# Substitutions in a minibinder against an acetolactate synthase small subunit

The target is the small subunit of acetolactate synthase isozyme 2 from Marinobacter.

Target sequence: MNQVIPSSTTTSNRHVLHCRMQSEPAGLERLCRVVRVRGFRIAGMSVESSGEHFDIALTLEGSRSISMLQSQLLKLHTVGEVVLGAQQARSVA

Starting binder sequence: QELRHPGYRVEAREEGDRGRFTLEFAPDVDKDRKERAFARAIARYLASDASAEEFIELFLAELAAQ

Predicted starting complex, target first:
């Protein structure tokens, strides 16, 4: 069953993260692996290459602590910034 | 350049001399192979003189290699 969760208490299950990292070729695979190991699924990913950096927007699904994921991603030496985006699962209004 | 598939979508665009790459999934799709292929295709795009059109070919080649 492919049910959208329009209004329930599961509003923290879908997240957006914005990351800026060095444009190292293997870095994207490493970032995705960390996201998966921490128990999140990547629903979508946008990468903009601007010379020396990747600007990445990740749409993630998972019920674990997104703040913990943010901390783990910041530990990657190629990652400079990780910013939590607006919560995407709220359907009220 | 865009590839649309029942379970996912891949897009590549060039802005100036840099690229913008998007991967999106339908719900309940196994994403690991596509994520890996996407990241590897970006790596090959940056290491070569590939165009946005060639990015789609790189992605498909990486996906097939898995």
């Amino acid at each position: 069953m492919n049910q959208v969760i329009p209004s329930s208490t599961t509003t923290s299950n879908r997240h957006v993260l914005h990351c800026r990292m060095q444009s190292e070729p293997a870095g994207l695979e490493r970032l995705c692996r960390v996201v998966r190991v921490r128990g999140f699924r990547i629903a979508g990913m946008s990468v903009e290459s601007s010379g020396e950096h990747f600007d990445i927007a990740l749409t993630l699904e998972g019920s674990r602590s997104i703040s913990m994921l943010q901390s783990q991603l910041l530990k990657l030496h190629t990652v400079g910034e990780v910013v939590l985006g607006a919560q995407q699962a709220r359907s009220v209004a | 350049q865009e590839l649309r598939h029942p379970g996912y979508r891949v897009e590549a665009r060039e802005e100036g001399d840099r690229g913008r790459f998007t991967l999106e999934f339908a719900p309940d799709v196994d994403k690991d192979r596509k994520e890996r292929a996407f990241a590897r295709a970006i790596a090959r795009y940056l290491a070569s003189d590939a165009s946005a059109e060639e990015f789609i070919e790189l992605f498909l080649a990486e996906l097939a290699a898995q």

Every structure and outcome here is a prediction, and nothing rests on a binding measurement.

## Glutamate in place of Arg18, leucine in place of Phe21

With glutamate in place of Arg18 and leucine in place of Phe21, the binder is disfavored by the calculation relative to the starting design, which remains the incumbent, or best design so far. In the binder's third strand, Arg18 rests against target Ser50, and Phe21 shares a backbone hydrogen bond with target Val47. The variant cannot be placed reliably on the target. The charge reversal, the lost ring or both could be responsible.

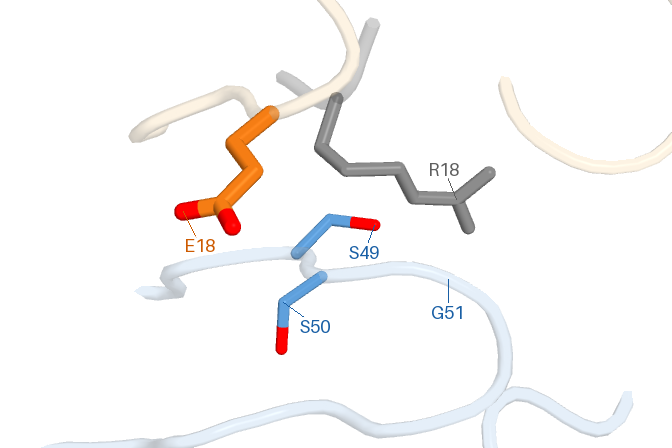
Glutamate (orange) in place of binder Arg18 (gray), with target Ser49, Ser50 and Gly51 (blue). The close-ups each come from a single predicted structure, whose polar contacts are dashed; the text goes by what most predictions agree on, which may be fewer bonds.

## Glycine in place of Leu23

The calculation strongly favors glycine in place of Leu23, and this variant becomes the incumbent. The strand residue keeps its backbone hydrogen bond to target Met45. Binder Phe25 gains a backbone hydrogen bond to target Arg41, against which binder Pro27 and Lys31 now pack, and the close approach of like charges between Lys31 and that arginine disappears. Binder Thr22 loses its hydrogen bond to target Ser46, and Phe25 its packing against target Ala43. Removing the leucine may let the following loop settle against the target.

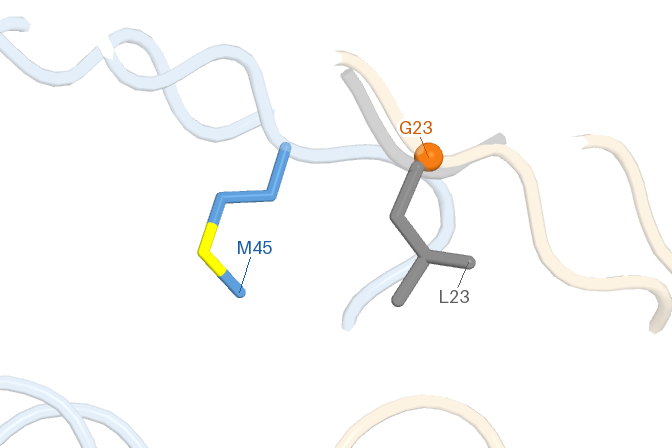
Glycine in place of binder Leu23, with target Met45.

## Proline in place of Asp17

Proline in place of Asp17 is neither favored nor disfavored, so the incumbent stands. This loop position trades a glancing contact with target Ser49 for packing against target Ser50, while binder Arg18 shifts from Ser50 to Ser49. The contacts seem merely to be redistributed.

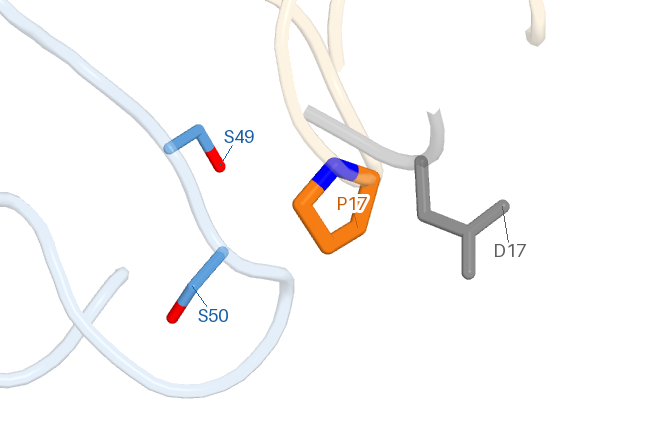
Proline in place of binder Asp17, with target Ser49 and Ser50.

## Aspartate in place of Ala26, tyrosine in place of Ala39

A variant with aspartate in place of Ala26 and tyrosine in place of Ala39 is disfavored and set aside. Loop position 26 loses its faint contact with target Arg41. In the binder's first helix, tyrosine meets target Leu28 and Glu29 as alanine does. Binder Asp32 gains a salt bridge to target Arg36, but binder Arg40 loses its packing and salt bridge with target Glu29, and binder Phe25 its hydrogen bond to target Arg41. These losses may outweigh the gain, though neither substitution can be singled out.

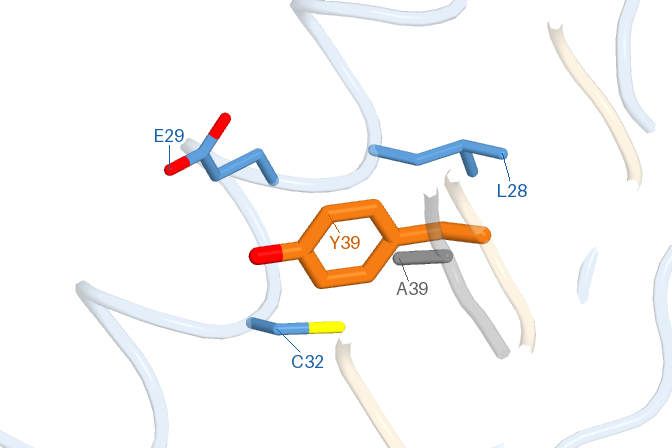
Tyrosine in place of binder Ala39, with target Leu28, Glu29 and Cys32.

## Glutamine in place of Phe21

Glutamine in place of Phe21 is strongly disfavored by the calculation, and phenylalanine stays. In the incumbent, this strand residue both packs against target Val47 and pairs with its backbone; the variant has no dependable binding arrangement. Since glutamine offers the same backbone groups, the likely loss is the large nonpolar ring covering the valine.

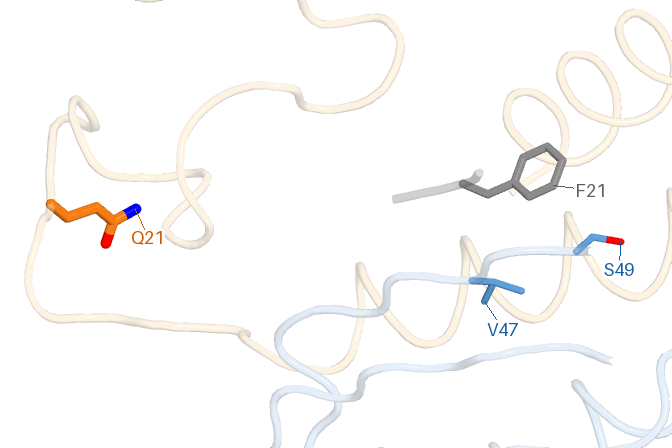
Glutamine in place of binder Phe21, overlaid on the incumbent's pose, with target Val47 and Ser49.

## Valine in place of Gly19, asparagine in place of Ala43

Together, valine in place of Gly19 and asparagine in place of Ala43 are favored, giving a new incumbent. Position 19 keeps its backbone hydrogen bond with target Ser49. On the helix, Asn43 retains alanine's packing against target Pro25 and adds a hydrogen bond to its backbone, while binder Asp32 gains a salt bridge to target Arg36. Valine's preference for strands and the new polar contacts could each help, but their shares are unknown.

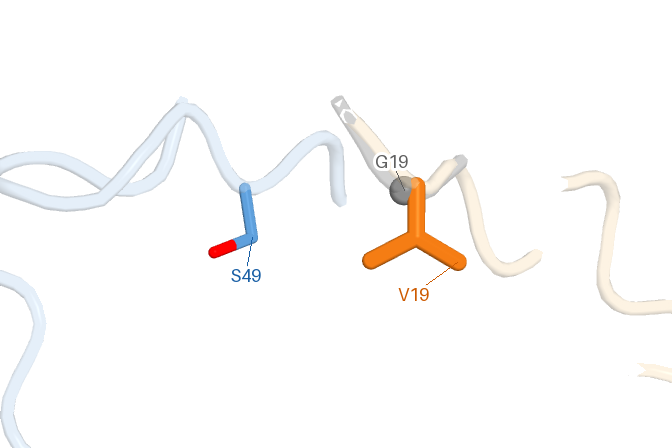
Valine in place of binder Gly19, with target Ser49.

## Tyrosine in place of Gly23, tryptophan in place of Phe25

Tyrosine in place of Gly23, combined with tryptophan in place of Phe25, is strongly disfavored, and neither is kept. Their respective backbone hydrogen bonds to target Met45 and Ala43 survive, but position 25 loses its bond to target Arg41. Two enlarged side chains so close together may crowd the junction of strand and loop.

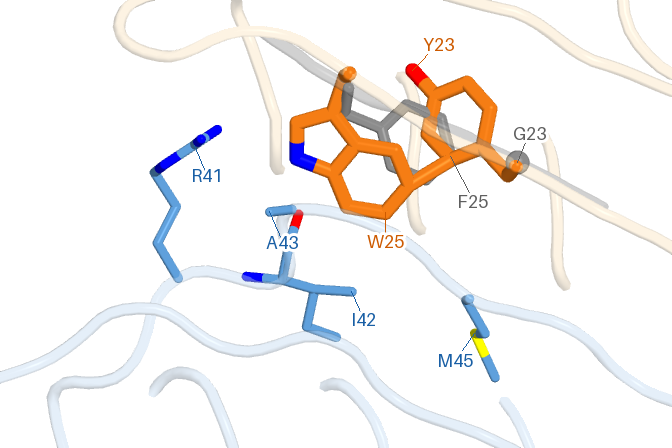
Tyrosine and tryptophan in place of binder Gly23 and Phe25, with target Arg41, Ile42, Ala43 and Met45.

## Tryptophan in place of Phe21, tyrosine in place of Ile42

Putting tryptophan in place of Phe21 and tyrosine in place of binder Ile42 gives a heavily disfavored variant, so the incumbent holds. Both original residues pack against target Val47, one from the strand and one from the helix, and the isoleucine also reaches target Leu28. The variant yields no trustworthy complex, perhaps because the larger rings overfill this shared space.

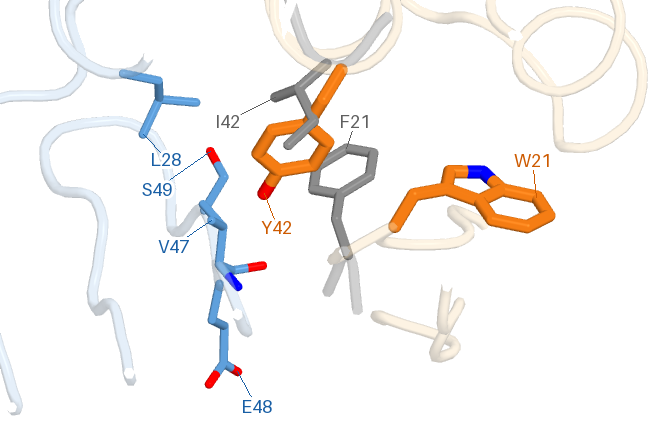
Tryptophan and tyrosine in place of binder Phe21 and Ile42, overlaid on the incumbent's pose, with target Leu28, Val47, Glu48 and Ser49.

## Valine in place of Phe38

Valine in place of Phe38 is disfavored by a wide margin and is dropped. Either helix residue touches target Met45, so the contacts alone do not explain the result. Valine plausibly fills less space, and its branching near the backbone suits a helix less well.

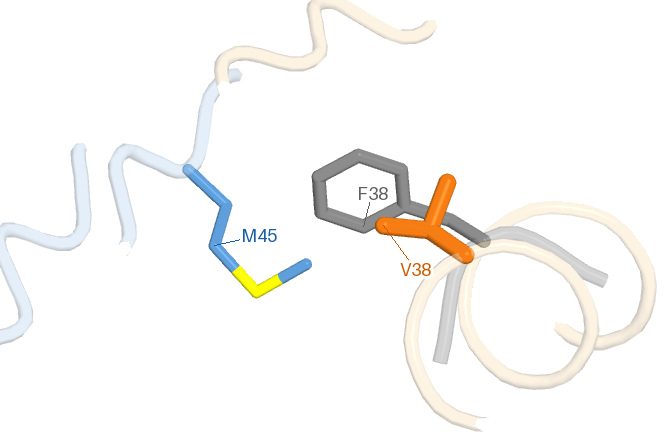
Valine in place of binder Phe38, with target Met45.

## Methionine in place of Phe25

With methionine in place of Phe25, the calculation strongly disfavors the design, leaving the incumbent unchanged. The loop's backbone hydrogen bonds to target Arg41 and Ala43 both persist and offer no explanation. The rigid ring may support the loop in a way that flexible methionine cannot.

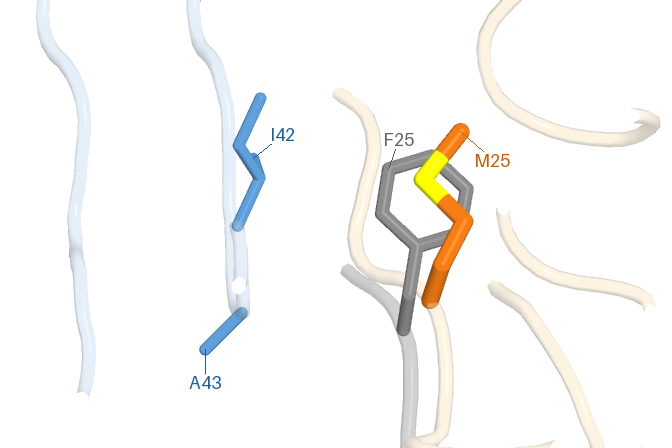
Methionine in place of binder Phe25, with target Ile42 and Ala43.

## Lysine in place of Pro27, threonine in place of Ile42

Lysine in place of Pro27 and threonine in place of binder Ile42 are jointly disfavored and are not carried forward. Lysine preserves the loop's packing against target Arg41, although both are positively charged. The smaller, more polar threonine keeps contact with target Leu28 but loses target Val47, and binder Asn43 no longer bonds to target Pro25. Thinner hydrophobic packing is one possible cause, a looser loop another.

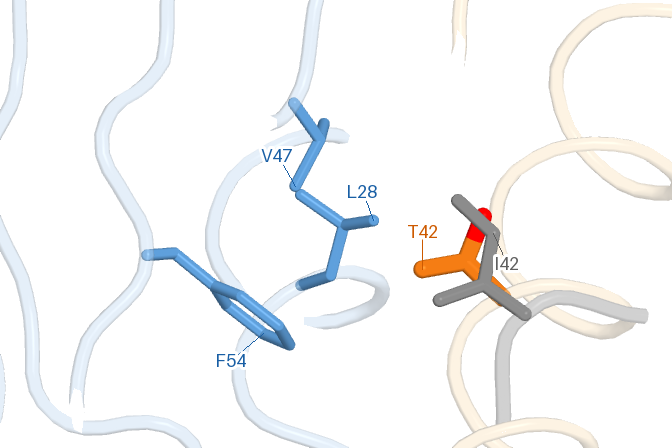
Threonine in place of binder Ile42, with target Leu28, Val47 and Phe54.

## Valine in place of Thr22

Valine in place of Thr22 leaves the prediction essentially unchanged, and threonine is retained. These similarly shaped strand residues only graze target Met45 and Ser46, which suggests that the hydroxyl contributes little in the incumbent.

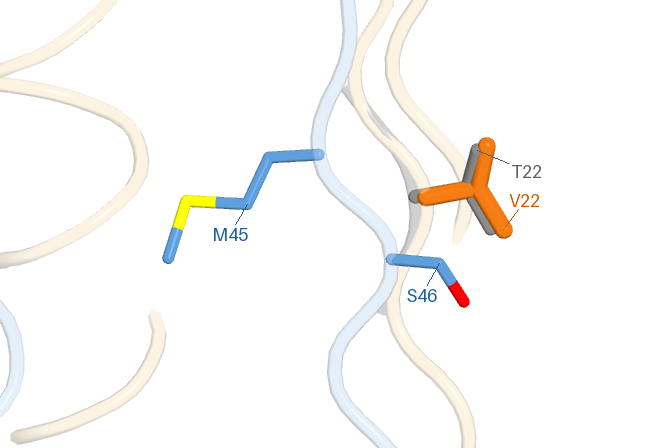
Valine in place of binder Thr22, with target Met45 and Ser46.

## Glutamine in place of Phe25

The variant carrying glutamine in place of Phe25 is strongly disfavored and discarded. Phenylalanine's backbone bonds to target Arg41 and Ala43, whereas the variant's placement is too uncertain to assign contacts. Taken with the methionine result, this suggests that the ring matters even where the hydrogen bonds come from the backbone.

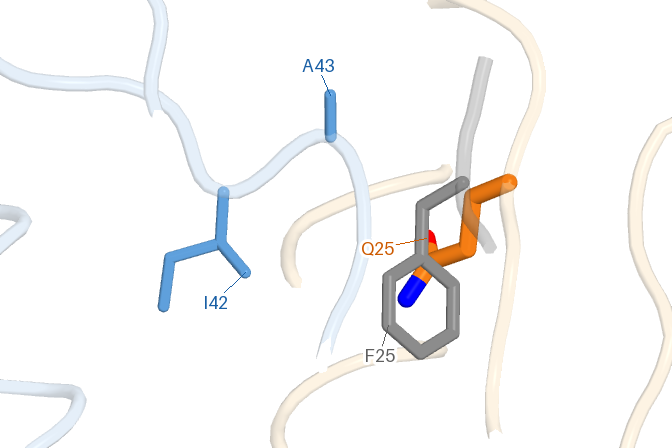
Glutamine in place of binder Phe25, with target Ile42 and Ala43.

## Valine in place of Ala39

Valine in place of Ala39 is favored by the calculation and enters the incumbent. It lies against target Leu28 and Glu29, as alanine does. Binder Asp32 loses its packing and salt bridge with target Arg36, and binder Asn43 its packing against target Pro25, so the contacts give no obvious reason for the gain. A modestly larger nonpolar group may fit more snugly beside the leucine.

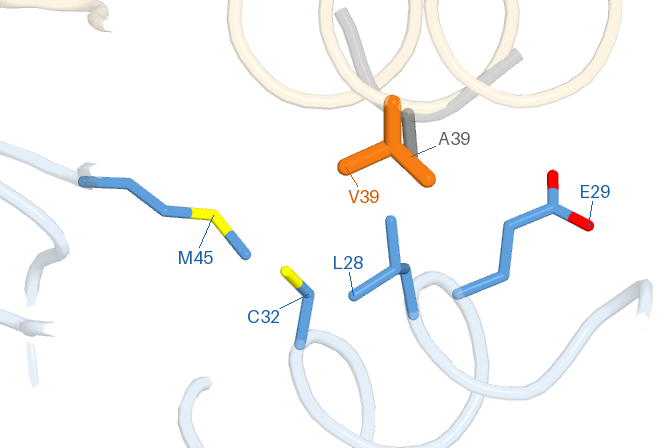
Valine in place of binder Ala39, with target Leu28, Glu29, Cys32 and Met45.

## Arginine in place of Glu24

Arginine in place of Glu24 comes out about level with the incumbent and is not adopted. Both strand residues merely brush target Ala43 and Gly44, which probably explains why even a charge reversal matters little.

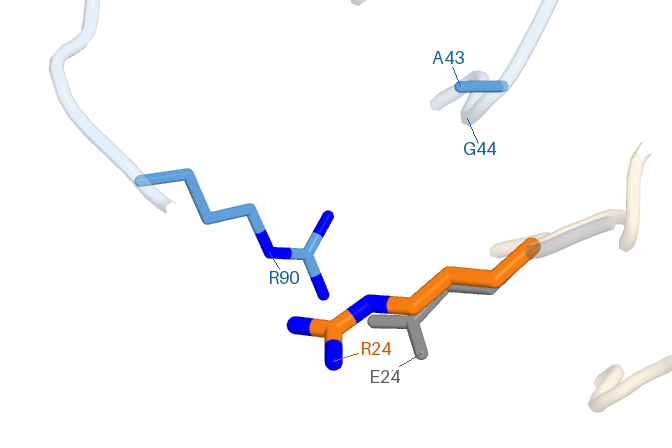
Arginine in place of binder Glu24, with target Ala43, Gly44 and Arg90.

## Proline in place of Ala26, glutamate in place of Lys31

Combining proline in place of Ala26 with glutamate in place of Lys31 produces a favored variant, which becomes the incumbent. Glu31, on the helix, keeps lysine's packing against target Arg41 and adds a salt bridge; position 26 still only skims that arginine. Binder Glu35 now packs against target Cys32, and binder Val39 against target Met45. Complementary charge and a stiffer loop are both plausible contributors, and this variant does not separate them.

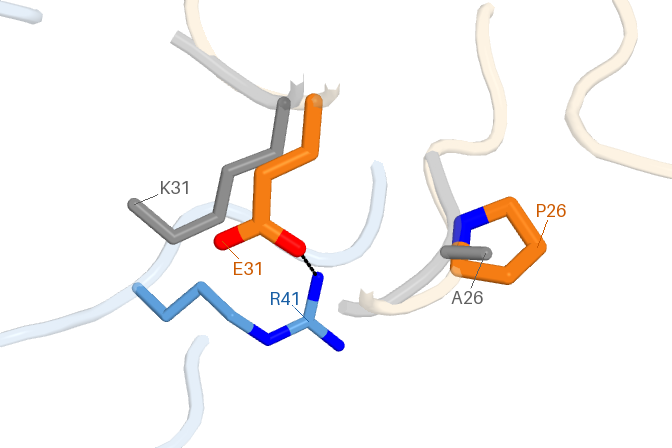
Proline and glutamate in place of binder Ala26 and Lys31, with target Arg41.

## Leucine in place of Asp17, methionine in place of Phe25

Leucine in place of Asp17 and methionine in place of Phe25 are strongly disfavored as a pair, and the incumbent remains. Asp17 has only a marginal contact with target Ser49, while Phe25 bonds to target Arg41 and Ala43. No reliable complex emerges for the variant. Methionine is the likelier cause, given its earlier result alone, though leucine may contribute.

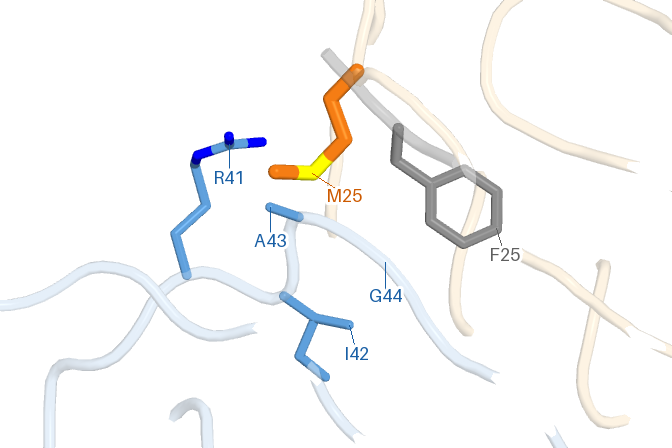
Methionine in place of binder Phe25, overlaid on the incumbent's pose, with target Arg41, Ile42, Ala43 and Gly44.

## Isoleucine in place of Pro26

Isoleucine in place of Pro26 is sharply disfavored, so proline stays. Both make only slight contact with target Arg41, leaving the difference unexplained at the interface. A bulky, branched residue may disturb a loop shape that alanine and proline both allow.

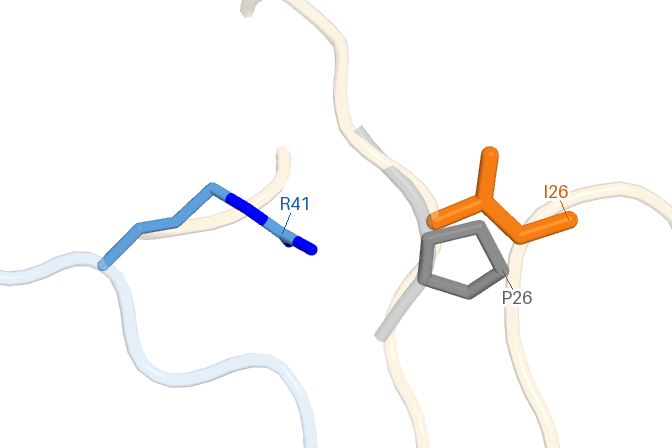
Isoleucine in place of binder Pro26, with target Arg41.

## The resulting design and the target's preferences

The best design overall carries Val19, Gly23, Pro26, Glu31, Val39 and Asn43, and is strongly favored by the calculation over the starting design. Its interface is predicted with confidence.

Final binder sequence: QELRHPGYRVEAREEGDRVRFTGEFPPDVDEDRKERAFVRAINRYLASDASAEEFIELFLAELAAQ

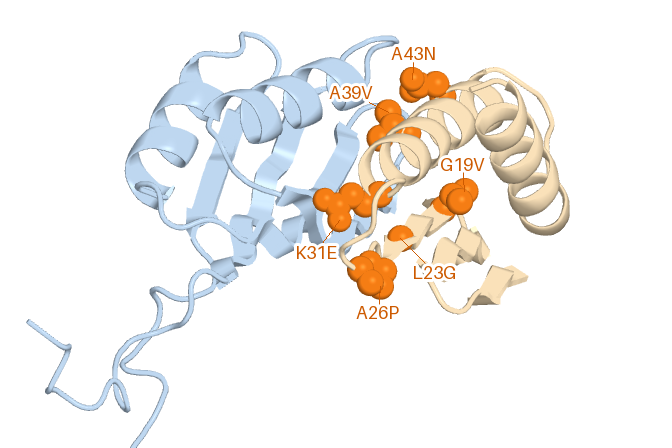
The whole final complex, with the target pale blue, the binder pale orange and side chains that differ from the start as orange spheres.

The predictions favor a binder that pairs with the target's strand, using the backbone at positions 19, 21, 23 and 25 to meet target Ser49, Val47, Met45 and Ala43, respectively. Side chains still matter there: phenylalanine is preferred at 21 and 25, and glycine at 23. On the binder's helix, the preferred nonpolar residues are Phe38 against target Met45, compact Val39 against target Leu28 and Met45, and Ile42 against target Leu28 and Val47.

Around these contacts, the favored design has complementary polar groups. Binder Glu31, Glu35 and Arg40 pair with target Arg41, Arg36 and Glu29, binder Arg18 and Arg20 with target Glu48, and binder Asn43 with the backbone of target Pro25. Support for Glu31 and Asn43, as for Val19, comes only from paired substitutions.

The predictions argue against giving up the binder's rings at 21, 25 or 38, and against isoleucine in place of Pro26. Less certainly, because the substitutions came in pairs, they argue against bulkier aromatics at 21, 23, 25, 39 or 42 and a small polar residue at 42. Positions 17, 22 and 24 tolerate the single substitutions tried, with no clear predicted gain.